# Shaping a nanobody against a Pantoea type 1 fimbrial protein

The target, a type 1 fimbrial protein from Pantoea: MPALKFTASLLALSLFSTAVLADEAHVCRSASLPQSSSAATLSDNTQFTCSSDISGTVPVLSKAGWKVTHVLEQSDMSALSSMKSGKMPPNPEDLTKTYWMIIIQK

The starting nanobody, numbered sequentially along its chain: QVQLVESGGGLVQAGGSLRLSCAASGRTFGTTFMGWFRQAPGKEREFVAAIISSSGETSYADSVKGRFTISRDNAKNTVYLQMNSLKPEDTAVYYCAAMSPERVGGSEIRKLYWGQGTQVTVSS

All structures and outcomes here reflect a prediction model's assessment of the interface, not laboratory measurements.

## The three binding loops

The first step swaps F33L/I52R/S107T into the nanobody and gives a large predicted loss. Originally, binder Phe33 rests against target Leu80, Met83 and Leu95, binder Ile52 meets target Lys84, and binder Ser107 hydrogen-bonds to the backbone of target Glu73. The variant cannot be placed reliably. Lost aromatic surface or a positive charge beside the lysine could contribute, and the starting design remains the current lead.

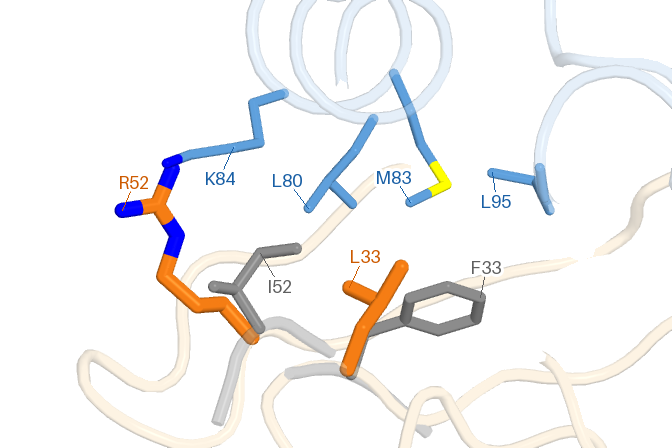
Swaps I52R/F33L overlaid on the earlier pose near target Leu80, Met83, Lys84 and Leu95, with old side chains gray, new ones orange and target residues blue. Each close-up shows one of several predicted models, with close polar atoms joined by dashes; some don't hold up in repeat predictions, and the text doesn't count them.

S59T/R110F/K111N is a better predicted binder and becomes the current lead. Like the arginine before it, binder Phe110 lies against target Ser75 and Met77. It keeps the backbone hydrogen bond to Ser75 but loses the one to target Gln35, which binder Asn111 no longer steadily reaches. Binder Thr59 gives up serine's bond to the backbone of target Met83. A ring beside a nonpolar methionine may outweigh these lost bonds, although no swap is tested alone.

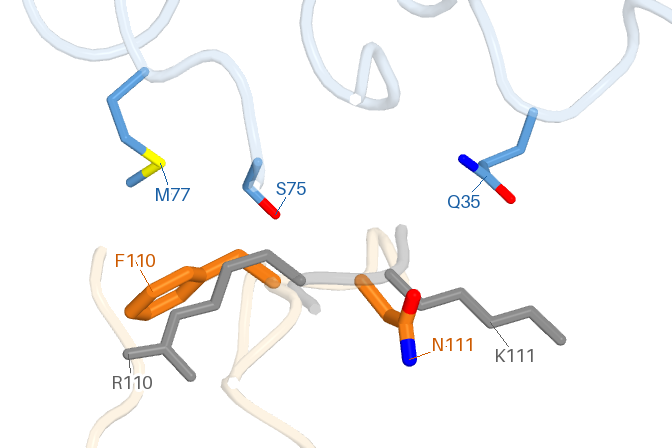
Swaps R110F/K111N beside target Gln35, Ser75 and Met77.

## CDR3 and its neighbors

S107T/E108L/I109V is strongly disfavored by the calculation. In the lead, binder Ser107 and Ile109 sit along the target strand at Glu73, with the isoleucine also reaching target Gln74 and Thr98; binder Glu108 only grazes target Ser75. No dependable pose emerges. Valine may be too short to span that surface, while threonine adds a branch beside the hydrogen bond.

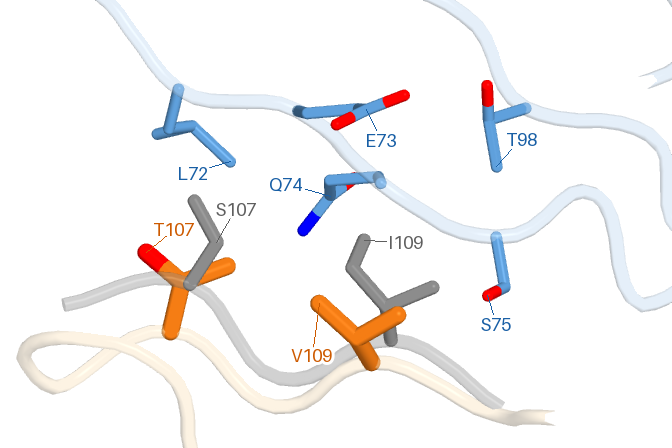
Swaps I109V/S107T superimposed on the lead's pose along target Leu72 to Ser75 and Thr98.

With M99F/S107K/L112Y, the predicted loss is large. Binder Met99 and Leu112 both meet target Leu95 in the lead, and Leu112 also touches target Pro92 and Thr96. The variant's position is unresolved, but two rigid rings could crowd a patch that aliphatic side chains already cover.

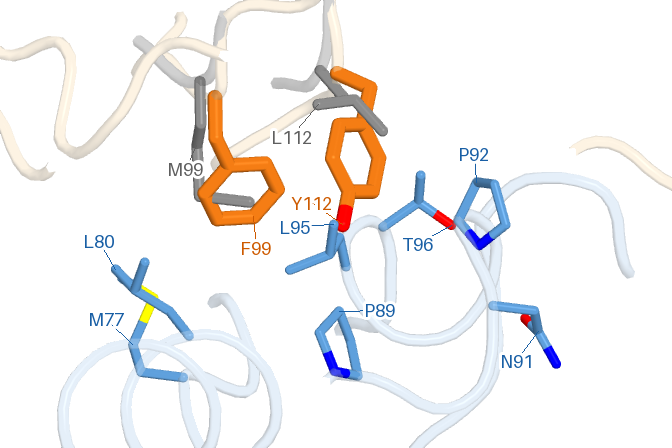
Swaps L112Y/M99F set on the lead's pose near target Leu80, Pro92, Leu95 and Thr96.

T59R/S107Y/E108D makes a much poorer predicted binder. Binder Thr59 and Glu108 have only glancing contacts to lose, whereas Ser107 has its bond to target Glu73. With no settled pose, one can only infer that tyrosine may hold its hydroxyl too far out to replace serine's.

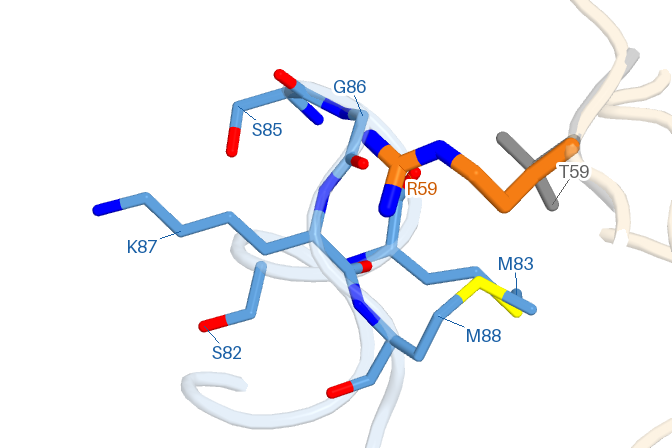
Swap T59R overlaid on the lead's pose beside target Ser82, Met83 and Ser85 to Met88.

The step I52L/T59V/L112F is computed to be highly unfavorable. The lead's contacts from Ile52 to target Lys84, and from Leu112 to target Pro92, Leu95 and Thr96, give way to an uncertain placement. All the new side chains are hydrophobic, which suggests that shape matters here as well as nonpolar character.

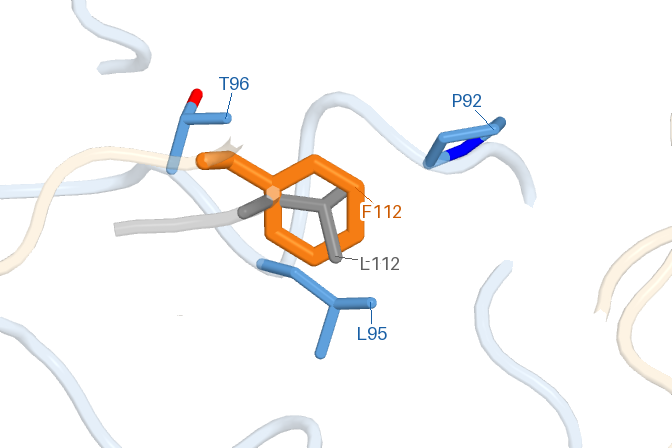
Swap L112F beside target Pro92, Leu95 and Thr96.

## The helical patch and adjoining strand

T32F/A50F/I52E gives a plain predicted loss. Binder Phe32 meets target Leu80 as threonine did, and binder Phe50 extends alanine's contact with target Met83 to Leu95. Binder Glu52, despite its complementary charge, forms no lasting contact with target Lys84. CDR3 gains backbone bonds to the target strand, but binder Leu112 leaves target Pro92. The added contacts apparently fail to compensate for those surrendered.

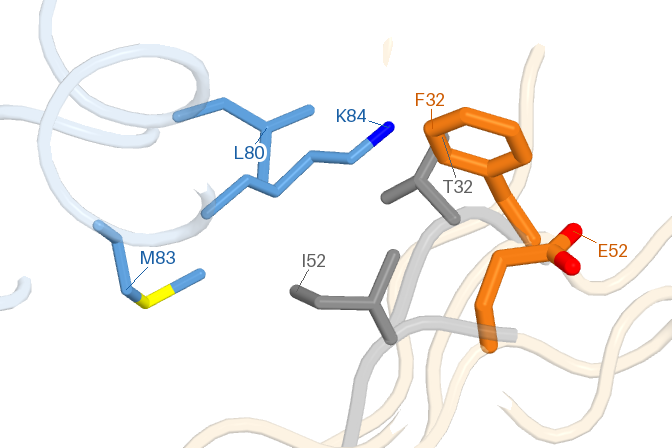
Swaps T32F/I52E near target Leu80, Met83 and Lys84.

The calculation heavily disfavors F33Y/E57D/I109L. Binder Tyr33 adds target Leu80 to its contacts with Met83 and Leu95, and binder Asp57 skims target Lys84 as glutamate did. Binder Leu109, however, misses the target Thr98 that isoleucine reached. Binder Phe47 and Ala50 also lose target Met83, and binder Thr32 loses target Leu80, so modest changes seem to loosen packing well beyond their own sites.

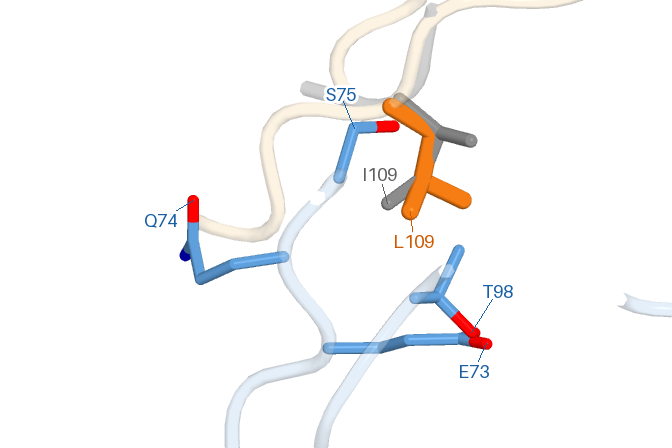
Swap I109L beside target Glu73, Gln74, Ser75 and Thr98.

A large predicted loss follows I52L/S107L/I109T, and the model finds no convincing arrangement. Binder Leu107 has no hydroxyl to offer target Glu73, Thr109 is smaller and more polar than the isoleucine that reached target Thr98, and Leu52 moves the branch point beside target Lys84. Any of these could matter.

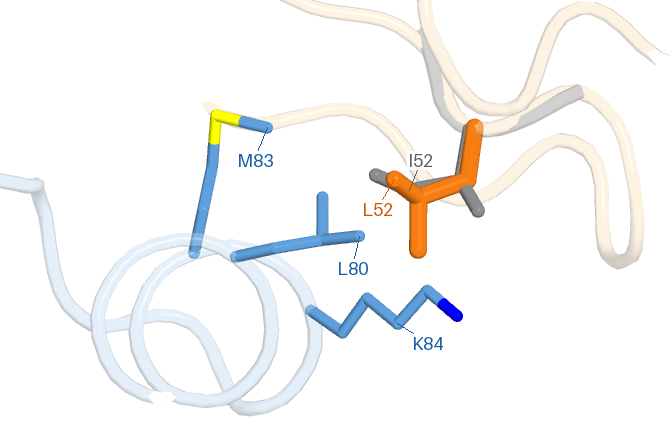
Swap I52L superimposed on the lead's pose near target Leu80, Met83 and Lys84.

T32S/E108I/I109V is a far poorer predicted binder, with no reliable pose. The swaps trim a methyl group from binder Thr32, which touches target Leu80, and from Ile109, which lies on the target strand. Binder Ser107 is untouched, so keeping that serine is not sufficient.

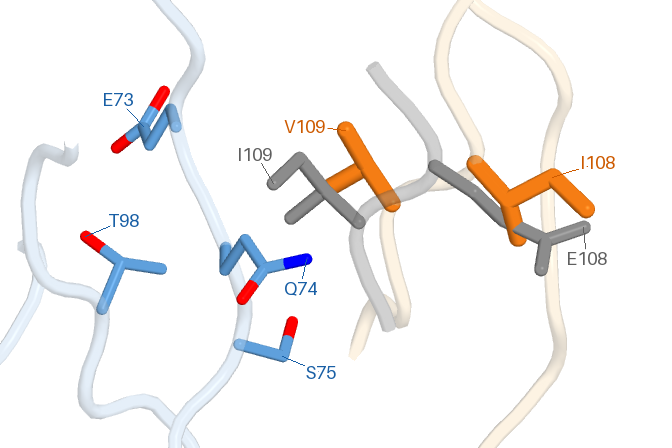
Swaps I109V/E108I set on the lead's pose beside target Glu73, Gln74, Ser75 and Thr98.

For F33Q/A50I/E57Y, the computed result is very unfavorable. The lead's Phe33 and Ala50 share target Met83, while its Glu57 merely brushes target Lys84. The variant's placement is doubtful, but a polar amide is plausibly a weak substitute for a ring on this greasy surface, and isoleucine may overfill alanine's space.

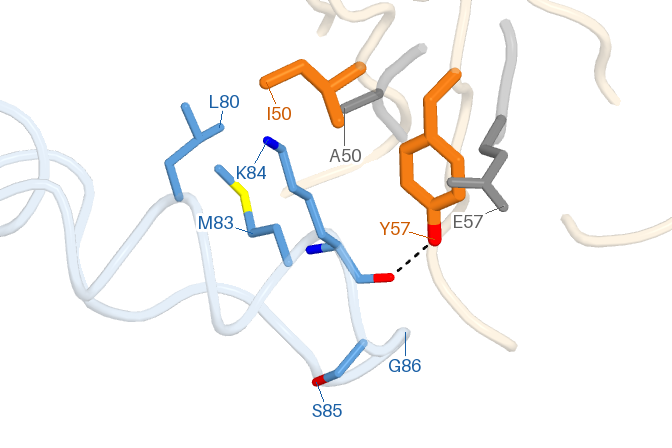
Swaps E57Y/A50I near target Leu80 and Met83 to Gly86.

E57L/M99N/S107F is sharply disfavored by the calculation and yields no trustworthy pose. Asparagine brings a short polar group to where binder Met99 met target Leu95, and phenylalanine removes the hydroxyl that bonded to target Glu73. Both may be mismatches with the target's local chemistry.

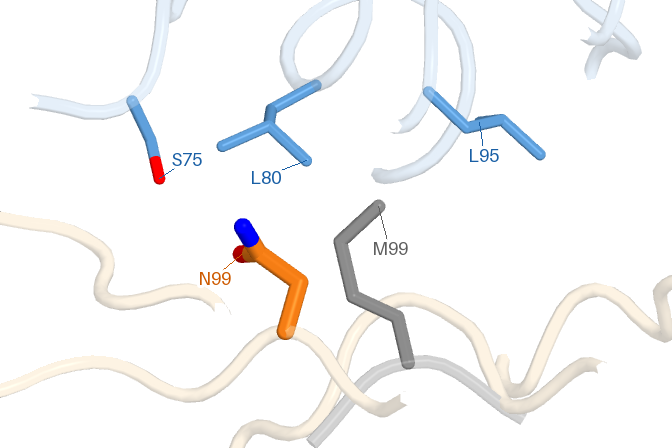
Swap M99N near target Ser75, Leu80 and Leu95.

## The rim around target Met77 and Lys84

E57I/T59N/S107N leaves predicted binding essentially unchanged, and the lead stays. Binder Asn107 preserves the bond to the backbone of target Glu73, suggesting that a compact amide can stand in for serine. Binder Asn59 bonds to the backbone of target Met83, and Ile57 remains peripheral to target Lys84. Met83 gains binder Ile52 as a neighbor but loses binder Phe47 and Ala50, so the changes may cancel.

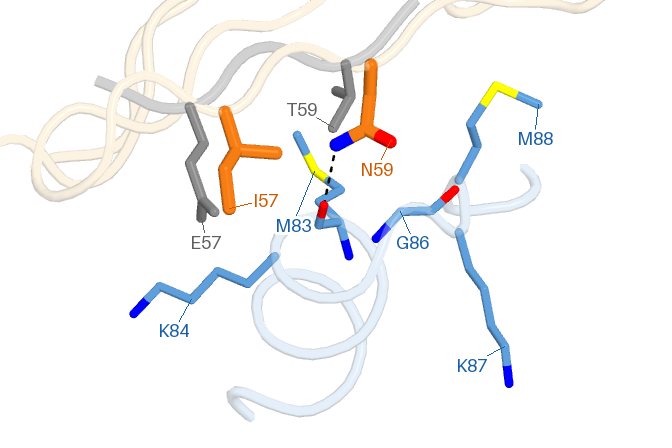
Swaps T59N/E57I beside target Met83, Lys84, Gly86, Lys87 and Met88.

T32L/T59Y/F110Y delivers a clear predicted gain and becomes the current lead. Binder Leu32 bridges target Met77 and Leu80, where threonine reached only Leu80. Binder Tyr59 replaces a faint touch with packing against target Met83 and Lys84, whose long side chains suit a ring. Binder Tyr110 keeps phenylalanine's contacts. Elsewhere, binder Phe47 trades target Met88 for Pro90, while binder Phe33 loses target Met83 and binder Met99 loses target Leu95. Broader coverage of the rim is a likely explanation, though the credit is shared.

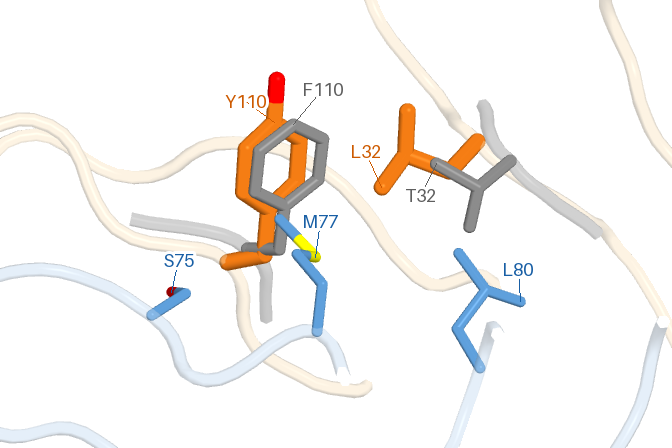
Swaps F110Y/T32L near target Ser75, Met77 and Leu80.

The swaps L32Y/I52V/Y110S produce a much poorer predicted binder. Binder Tyr32 retains leucine's partners, but Val52 loses target Lys84, and Ser110 keeps only the backbone bond to target Ser75, leaving target Met77. The nanobody shifts, and its Phe47 parts from target Pro89 and Pro90. The smaller side chains probably provide too little support.

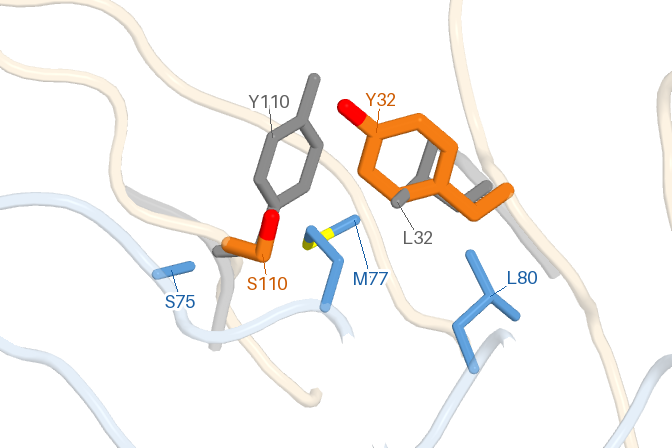
Swaps Y110S/L32Y beside target Ser75, Met77 and Leu80.

F33Y/Y59M/V104N is computed to be markedly unfavorable. Binder Tyr33 exchanges target Leu80 for Met83, Met59 holds target Met83 but not Lys84, and Asn104 drops valine's slight contact with target Glu73. Binder Phe47 gains target Met88 but loses Met83, Pro89 and Pro90. Phe47 also lost Met83 in the earlier Tyr33 variant, hinting that the added hydroxyl disturbs this patch.

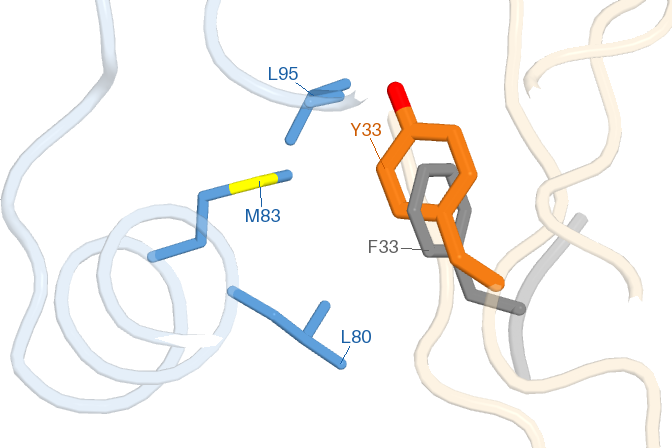
Swap F33Y near target Leu80, Met83 and Leu95.

## What this target wants from a binder

The best design carries T32L/S59Y/R110Y/K111N. It is a far better predicted binder than the start, although its modelled interface is only moderately certain.

Its sequence: QVQLVESGGGLVQAGGSLRLSCAASGRTFGTLFMGWFRQAPGKEREFVAAIISSSGETYYADSVKGRFTISRDNAKNTVYLQMNSLKPEDTAVYYCAAMSPERVGGSEIYNLYWGQGTQVTVSS

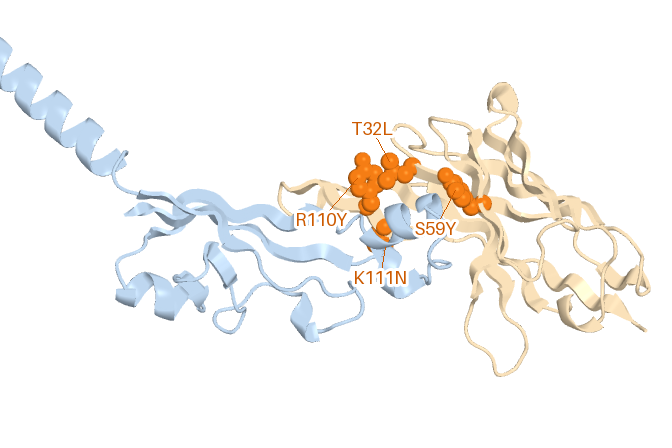
The whole final complex, with the target pale blue, the binder pale orange and side chains that differ from the start as orange spheres.

The predictions favor broad, well-fitted nonpolar coverage of the target's helical patch. Binder Phe33 covers target Leu80 and Leu95, small Ala50 meets target Met83, and Ile52 meets target Lys84. Binder Leu112 and the framework aromatics Phe37, Phe47 and Trp114 engage the surface around target Pro89, Pro90 and Pro92.

Along the target strand, they favor a compact hydrogen-bond donor at binder position 107, serine or asparagine, and isoleucine at 109 to reach target Thr98. At the rim, they favor leucine at binder position 32, tyrosine at 59 and an aromatic ring at 110, which together cover target Met77, Leu80, Met83 and Lys84.

The calculations argue against bulk at binder positions 50 and 112, large or branched side chains at 107, shrinking 110, and even conservative swaps at 33, 52 and 109. Because every step combines several swaps, these preferences are inferences from patterns across the variants.